How can a small helical protein grip a surface that offers greasy side chains in one place and bare peptide backbone in another? That was the problem posed by UPF0235 protein RMCC_5128, from Mycobacteriaceae. The site ran along a largely nonpolar helical stretch, punctuated by arginines, and onto neighboring strands and loops. Nonpolar groups generally gain from burial, whereas polar groups need partners to replace the water they lose. All structures and binding outcomes here were predicted computationally, and none was measured.

The target sequence: MSFLCRRCVAGVAELLRTAALDSAAVITVNVKPGSKKGPLVQTDADGALTIYVQERAVDGKANEAVIKLLAAHLGVPKTRLQLVSGAGARVKRFRVTP

The starting binder, 88 residues long: SGRWWRRRFRRIRRRLRRLLRERGLYDEYREDFEEFMEELEEAFREIHEMLEYVRRNFGIQSRRQMREIINDAMDRMYEIIAEAIRSQ

The two are predicted to dock like this:
């Protein structure tokens, strides 16, 4: 039995595609809390996102403001955004769920 | 465009071909190996096109993140196939 058979290549290709798509569903944003520029979403030439909010990090409301702006920017409901890292950090990562 | 990932893919393909030769398996598996790698290259073209579509239309990821995702997938491909060759 060939370990390089057609079913084997299809399986490897599907595994790699699924892993790549799962990774692509994660959005990284750079947050600037307490900024007079906010509310503002900027995209640089490489596609990286910076989100300015007037809410200060110490007030505990900056994350909610970020989620609202990000959802509007993507054109998705807030319920499709799940914070997966960076709750207390400027760099936050969100998963966009189906 | 897609030049950067094709160069890396060709480098990985050469490493795997060398491994098959070192194990004395290349003559036996030549046609299967080369077809297998051609189909995987097509899969990476599709992955790259899909990730680029997502990047442009949804702003979900930067170019650097896209490159990291594809490079990680290629490294995983190498690990899977190299282990399979060593297990022969």
């Amino acid at each position: 039995m060939s370990f390089l058979c057609r079913r084997c290549v299809a399986g490897v290709a599907e595994l790699l595609r699924t892993a790549a798509l799962d990774s692509a569903a994660v959005i990284t944003v750079n947050v600037k809390p307490g900024s007079k520029k906010g509310p503002l979403v900027q995209t640089d030439a490489d596609g990286a996102l910076t989100i300015y909010v007037q809410e200060r990090a110490v007030d505990g409301k900056a994350n909610e403001a970020v989620i609202k702006l990000l959802a509007a920017h993507l054109g998705v409901p807030k319920t499709r955004l799940q914070l997966v890292s960076g709750a207390g950090a400027r760099v936050k990562r969100f998963r966009v769920t189906p | 465009s897609g030049r950067w990932w094709r160069r890396r893919f060709r480098r990985i393909r050469r490493r795997l071909r060398r491994l098959l030769r070192e194990r004395g398996l290349y003559d036996e598996y030549r046609e299967d190996f080369e077809e297998f790698m051609e189909e995987l290259e097509e899969a990476f073209r599709e992955i790259h096109e899909m990730l680029e579509y997502v990047r442009r239309n949804f702003g979900i990821q930067s170019r650097r993140q896209m490159r990291e995702i594809i490079n990680d997938a290629m490294d995983r491909m190498y690990e899977i196939i190299a282990e399979a060759i060593r297990s022969q």

Every mutation was made in the binder, and each variant was built on and compared with the incumbent, the best design up to that point.

The first variant had valine in place of Tyr29 and methionine in place of Ile60. The predicted effect was positive, and it became the incumbent. In the binder's loop, Ile60 had touched only target Ile27, while the longer, flexible methionine also reached Ala25 and Val96. Nearby, the backbone of binder Arg64 gained a hydrogen bond to target Asp46. Position 29, in helix 2, traded target Phe3 for Leu4, and polar links to target Ser2 and Arg6 lapsed. Fuller loop packing was a plausible explanation, but neither mutation was tested alone.

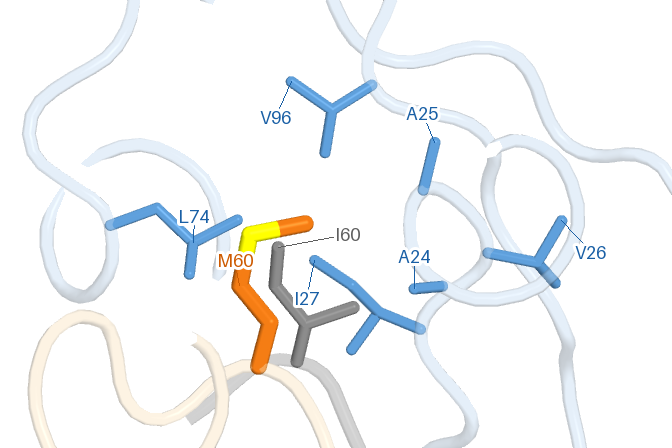
Methionine in place of Ile60 near target Ala25, Ile27 and Val96, with the old side chain gray, the new one orange and target residues blue. Dashes in these pictures mark polar contacts in a single prediction; some don't hold up in repeat predictions, and the text doesn't count them.

Isoleucine in place of Arg64 had a strongly negative predicted effect. At the start of helix 3, the backbone hydrogen bond to target Asp46 disappeared, and isoleucine found no lasting contact. Salt bridges from binder Glu35 and Glu39 to target Arg6 appeared but did not compensate. A side chain branched close to the backbone may have disturbed the local geometry that the bond required.

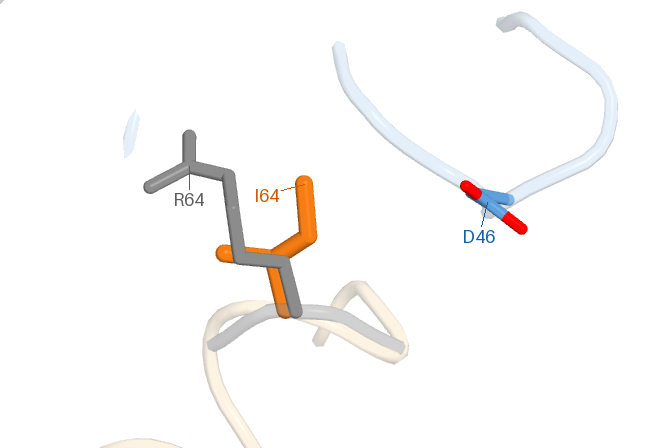
Isoleucine in place of Arg64, with target Asp46.

With asparagine in place of Ile69, the predicted effect was severely negative. The isoleucine, in helix 3, had rested against target Ala20, Ser23 and Ala24; the variant could not be placed reliably on the target. Such small residues leave a shallow surface that a branched hydrocarbon can cover, and a polar amide probably paid too much to shed its water there.

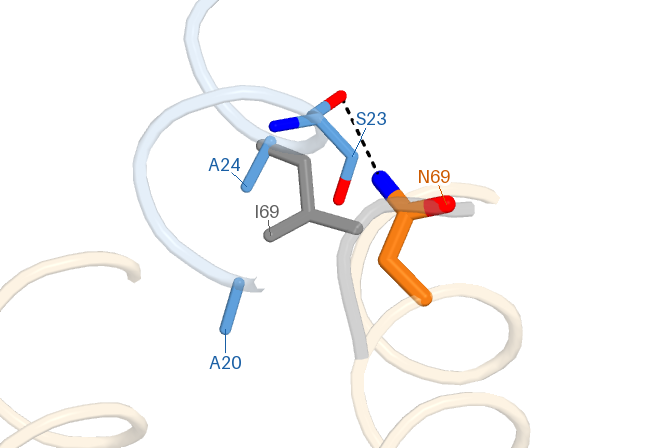
Asparagine in place of Ile69, with target Ala20, Ser23 and Ala24.

Tyrosine in place of Ile69 also gave a large negative predicted effect, with no trustworthy binding arrangement. The ring offered ample nonpolar surface but may have been too bulky for the space over target Ala20, Ser23 and Ala24. Together with asparagine, it suggested that both size and polarity mattered.

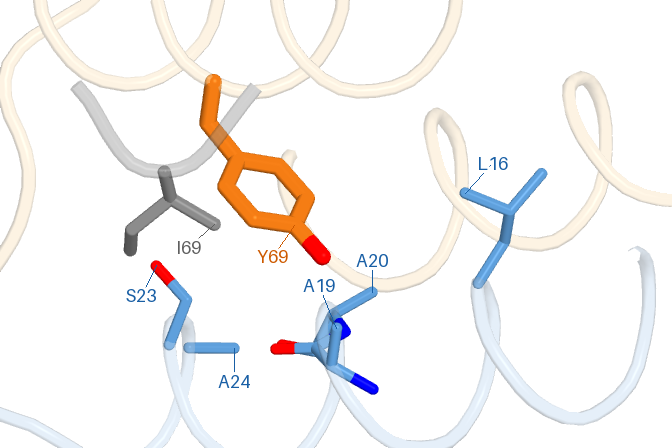
Tyrosine in place of Ile69, with target Leu16, Ala19, Ala20, Ser23 and Ala24.

For threonine in place of Ala73, the predicted effect was positive, and the mutation was carried forward. Alanine, in helix 3, had only grazed target Leu16, whereas threonine packed against it. Binder Arg76 also gained contact with target Ala19. Since this mutation came alone, the credit was its own; the slightly larger side chain probably filled a gap beside the leucine.

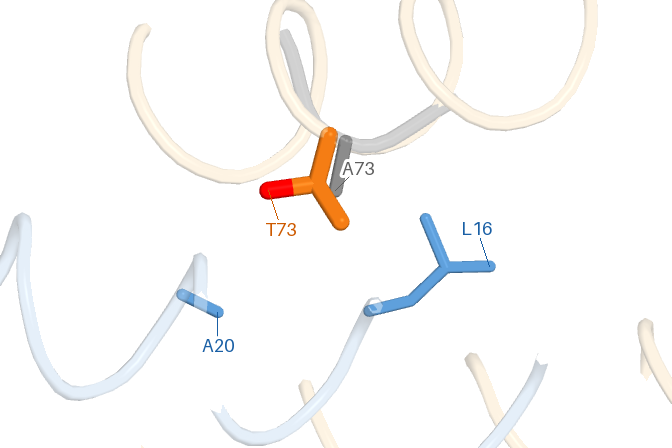
Threonine in place of Ala73, with target Leu16 and Ala20.

Another variant combined tyrosine in place of Phe33, glutamine in place of Ile47, glutamine in place of Arg63 and methionine in place of Thr73. Its predicted effect was heavily negative, and no dependable complex emerged. Phe33 had contacted target Leu4, Arg63 had hydrogen-bonded to target Ala45 and Asp46, and Ile47 and Thr73 had both met target Leu16. Adding an amide and extra bulk around that leucine could have spoiled the fit, though blame could not be apportioned.

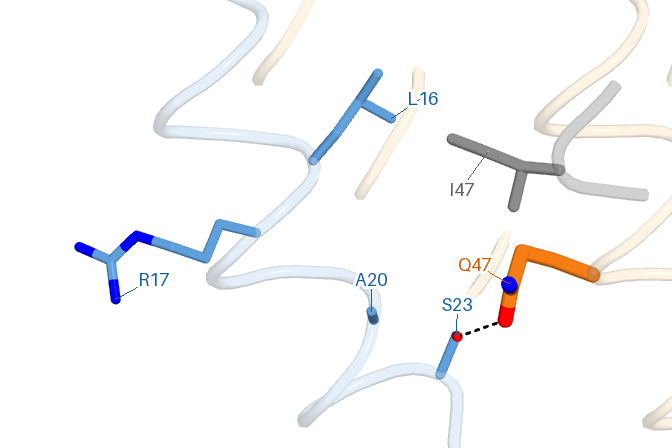
Glutamine in place of Ile47, with target Leu16, Arg17, Ala20 and Ser23.

Isoleucine in place of Gln61, together with glutamine in place of Met66, had a negative predicted effect. From the loop, Gln61 had hydrogen-bonded to the backbone of target Ala24 and Val26. Isoleucine still touched Ala24 but had no polar group with which to make those bonds. Position 66 had no persistent target contact before or after, leaving the lost amide as the likelier cause.

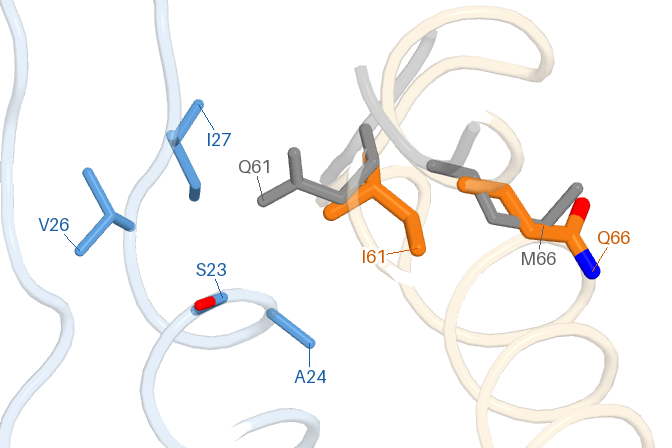
Isoleucine in place of Gln61 and glutamine in place of Met66, with target Ser23, Ala24, Val26 and Ile27.

The predicted effect of leucine in place of Ser62 was sharply negative. This loop serine had nestled against target Asp46, Gly47 and Ala48, and with leucine the binder's placement became uncertain. Glycine permits a very close approach, so there was probably little room for a larger side chain.

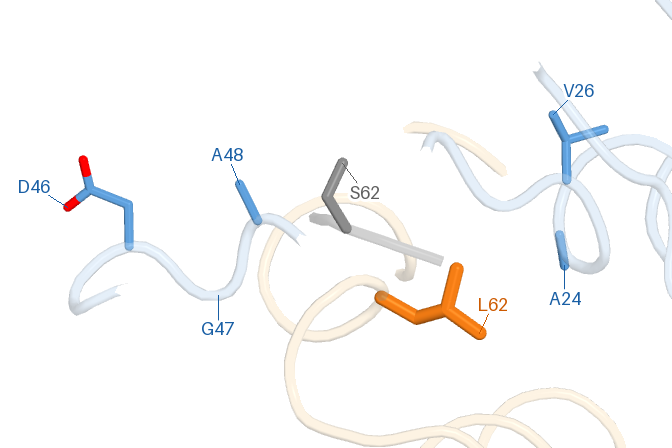
Leucine in place of Ser62, with target Ala24, Val26, Asp46, Gly47 and Ala48.

Next came tyrosine in place of Val29, isoleucine in place of Glu39, isoleucine in place of Val54 and glutamate in place of Gln65. The predicted effect was positive, making this the new incumbent. Valine at 29 had touched target Met1 and Leu4; the restored tyrosine lay against Ser2 and Phe3, and binder Asp32 regained its hydrogen bond to Ser2. Ile39 kept the contact with target Val9, arguably a better match for a hydrocarbon than for an acid. Ile54 newly brushed target Leu21 and Ala24, and Glu65 preserved a hydrogen bond to target Thr28. Some packing elsewhere was lost, and no single mutation could be credited.

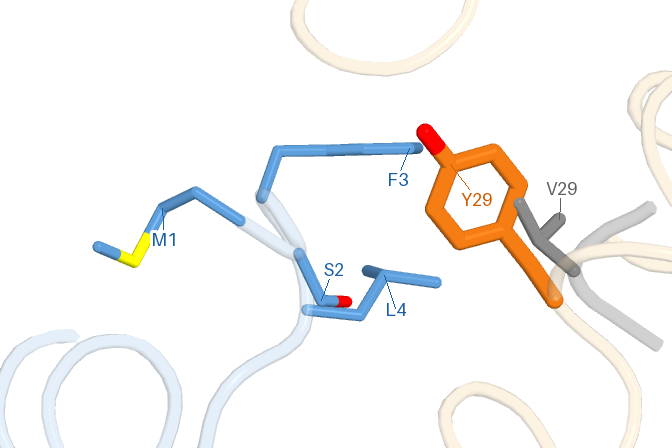
Tyrosine in place of Val29, with target Met1, Ser2, Phe3 and Leu4.

Pairing isoleucine in place of Gln61 with leucine in place of Arg63 produced a strongly negative predicted effect. The bonds from position 61 to the target backbone vanished again. Leu63 retained the backbone-to-backbone hydrogen bond with target Asp46 but lost arginine's bond to the backbone of Ala45. Binder Ser62 and Arg64 also lost their hold on Asp46, suggesting that these neighbors worked as a unit.

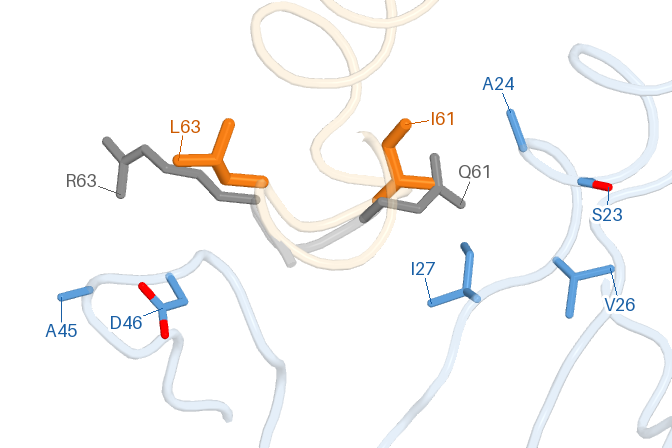
Isoleucine in place of Gln61 and leucine in place of Arg63, with target Ser23, Ala24, Val26, Ile27, Ala45 and Asp46.

Arginine in place of Glu49, accompanied by isoleucine in place of Gln61, was negative in its predicted effect. Position 49, in helix 2, did not engage the target steadily with either charge. Ile61 again lacked the bonds to target Ala24 and Val26, the more evident liability, and binder Leu40 lost contact with target Val12.

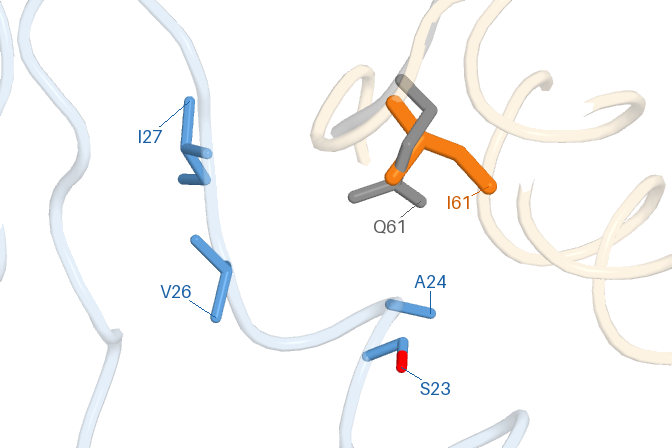
Isoleucine in place of Gln61, with target Ser23, Ala24, Val26 and Ile27.

A further variant carried serine in place of Ala43, glutamine in place of Phe58, leucine in place of Ile69 and methionine in place of Gln88. The predicted effect was negative and large, with no convincing docked structure. Ala43 had lightly touched target Ala13 and Arg17, Phe58 had skimmed target Leu74, and Gln88 had leaned on target Phe3. Leucine's different branching may have suited target Ala20, Ser23 and Ala24 poorly, but the other mutations could equally have contributed.

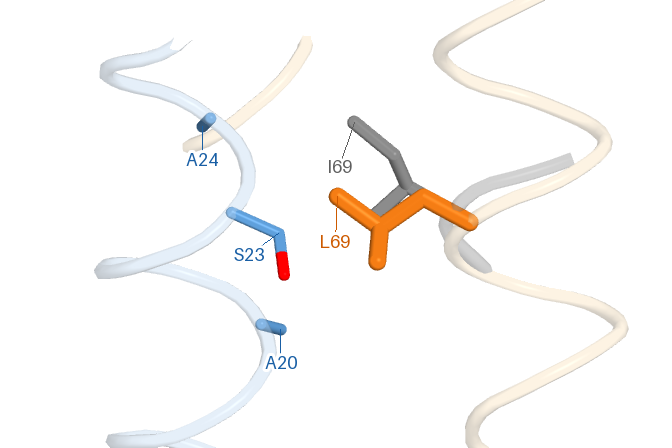
Leucine in place of Ile69, with target Ala20, Ser23 and Ala24.

Valine in place of Ile69, lysine in place of Arg76, valine in place of Ala84 and glutamate in place of Gln88 together had a deeply negative predicted effect. The shorter Val69 kept target Ala20 and Ser23 but missed Ala24. Arg76 had packed against target Leu15 and Leu16, whereas lysine merely skirted Leu16 and Ala19. Positions 84 and 88 still met target Phe3, while helix 2 lost contacts with target Ser2, Cys8 and Val12. Seemingly conservative changes had apparently added up to a looser fit.

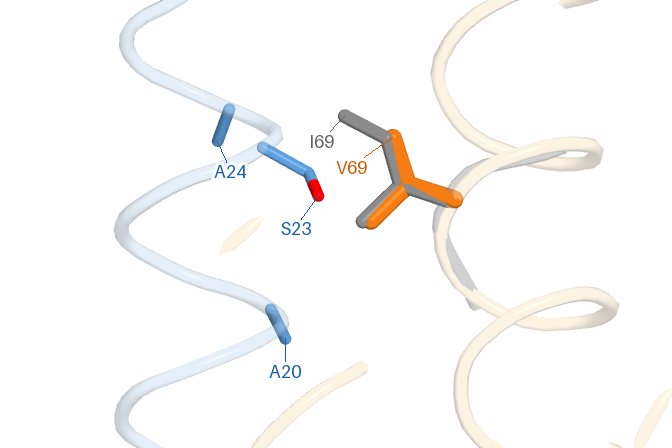
Valine in place of Ile69, with target Ala20, Ser23 and Ala24.

When isoleucine in place of Gln61 was joined by serine in place of Ala82, the predicted effect was negative. Neither residue at 82, in helix 3, held a target contact. The bonds to target Ala24 and Val26 were missing, as was the contact of binder Leu40 with target Val12. Although Ile61 was never tested alone, its poor showing with different partners implicated the loss of glutamine.

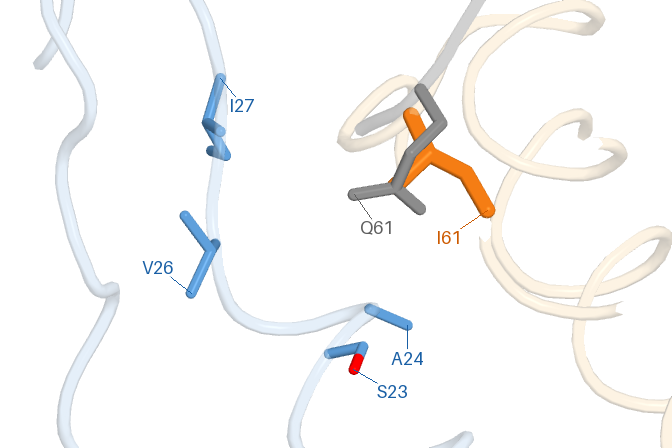
Isoleucine in place of Gln61, with target Ser23, Ala24, Val26 and Ile27.

The combination of methionine in place of Phe36, phenylalanine in place of Ile47, histidine in place of Arg64 and leucine in place of Ile69 had a very negative predicted effect. The binder shifted on the target. Met36 exchanged target Leu4 for Cys5, and Phe47 exchanged target Arg17 for Ala19 and Ala20. His64 lacked the hydrogen bond to target Asp46, and Leu69 only grazed target Ala19 and Ser23. The reshaped side chains presumably no longer fitted the original alignment, though their separate contributions were unknown.

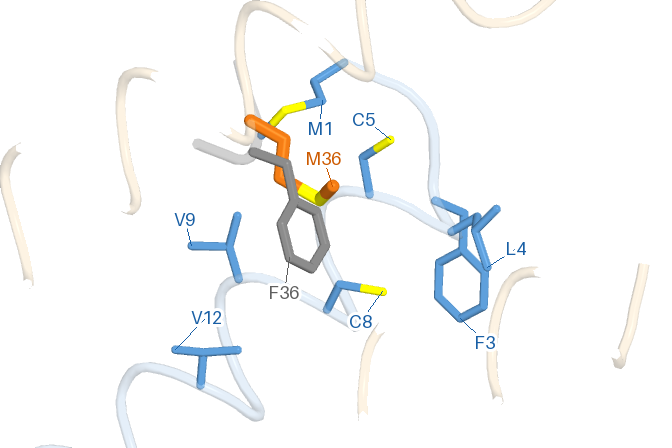
Methionine in place of Phe36, with target residues including Leu4, Cys5, Cys8 and Val9.

With glutamate in place of Asp32 and tryptophan in place of Ala43, the predicted effect was drastically negative, and the complex could not be modelled with confidence. Asp32 had hydrogen-bonded to target Ser2, and Ala43 had sat just within reach of target Ala13 and Arg17. A light contact need not mean spare room: tryptophan may have wedged the helices apart, although the longer acid could also have mattered.

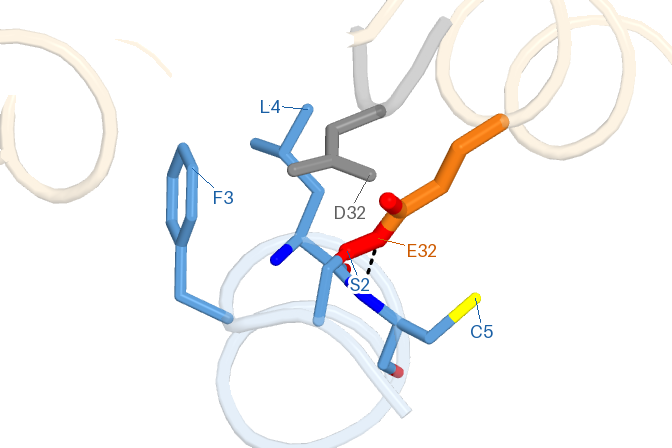
Glutamate in place of Asp32, with target Ser2, Phe3, Leu4 and Cys5.

The best design overall was the incumbent carrying Ile39, Ile54, Met60, Glu65 and Thr73, with Tyr29 restored. Its predicted improvement over the start was large, and its interface was modelled with confidence.

Its sequence: SGRWWRRRFRRIRRRLRRLLRERGLYDEYREDFEEFMEILEEAFREIHEMLEYIRRNFGMQSRREMREIINDTMDRMYEIIAEAIRSQ

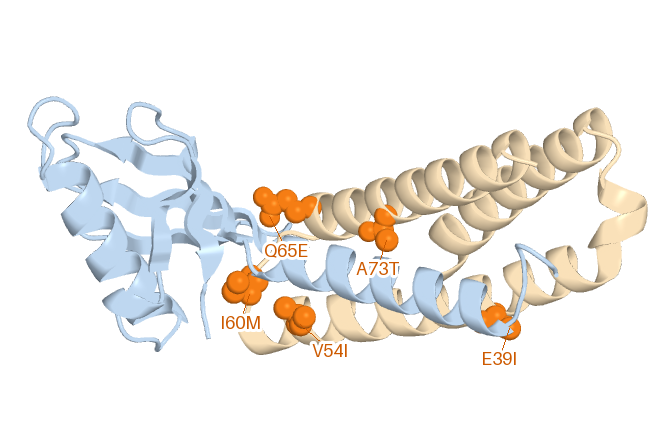
The whole final complex, with the target pale blue, the binder pale orange and side chains that differ from the start as orange spheres.

Taken together, the predictions favored closely fitted, mostly nonpolar packing along the target's helical stretch. Binder Phe36, Ile39 and Leu40 covered target Val9, while Phe44, Ile47, Thr73, Arg76 and Met77 surrounded target Leu16. Threonine outperformed alanine at 73, and no tested replacement matched isoleucine at 69. Binder Tyr29 and the end of helix 3 enclosed target Phe3. At the margins, binder Asp32, Glu35 and Glu46 paired with target Ser2, Arg6 and Arg17, respectively.

Around the binder's loop, the predictions favored a long nonpolar residue at 60, a hydrogen-bonding glutamine at 61, a small serine at 62, and arginines at 63 and 64 beside target Ala45 and Asp46, with Glu65 bonding to target Thr28. They argued against a polar or bulky residue at 69, added bulk at 62 and possibly 43, and hydrocarbon replacements for the residues at 61, 63 and 64 that anchored the binder through hydrogen bonds.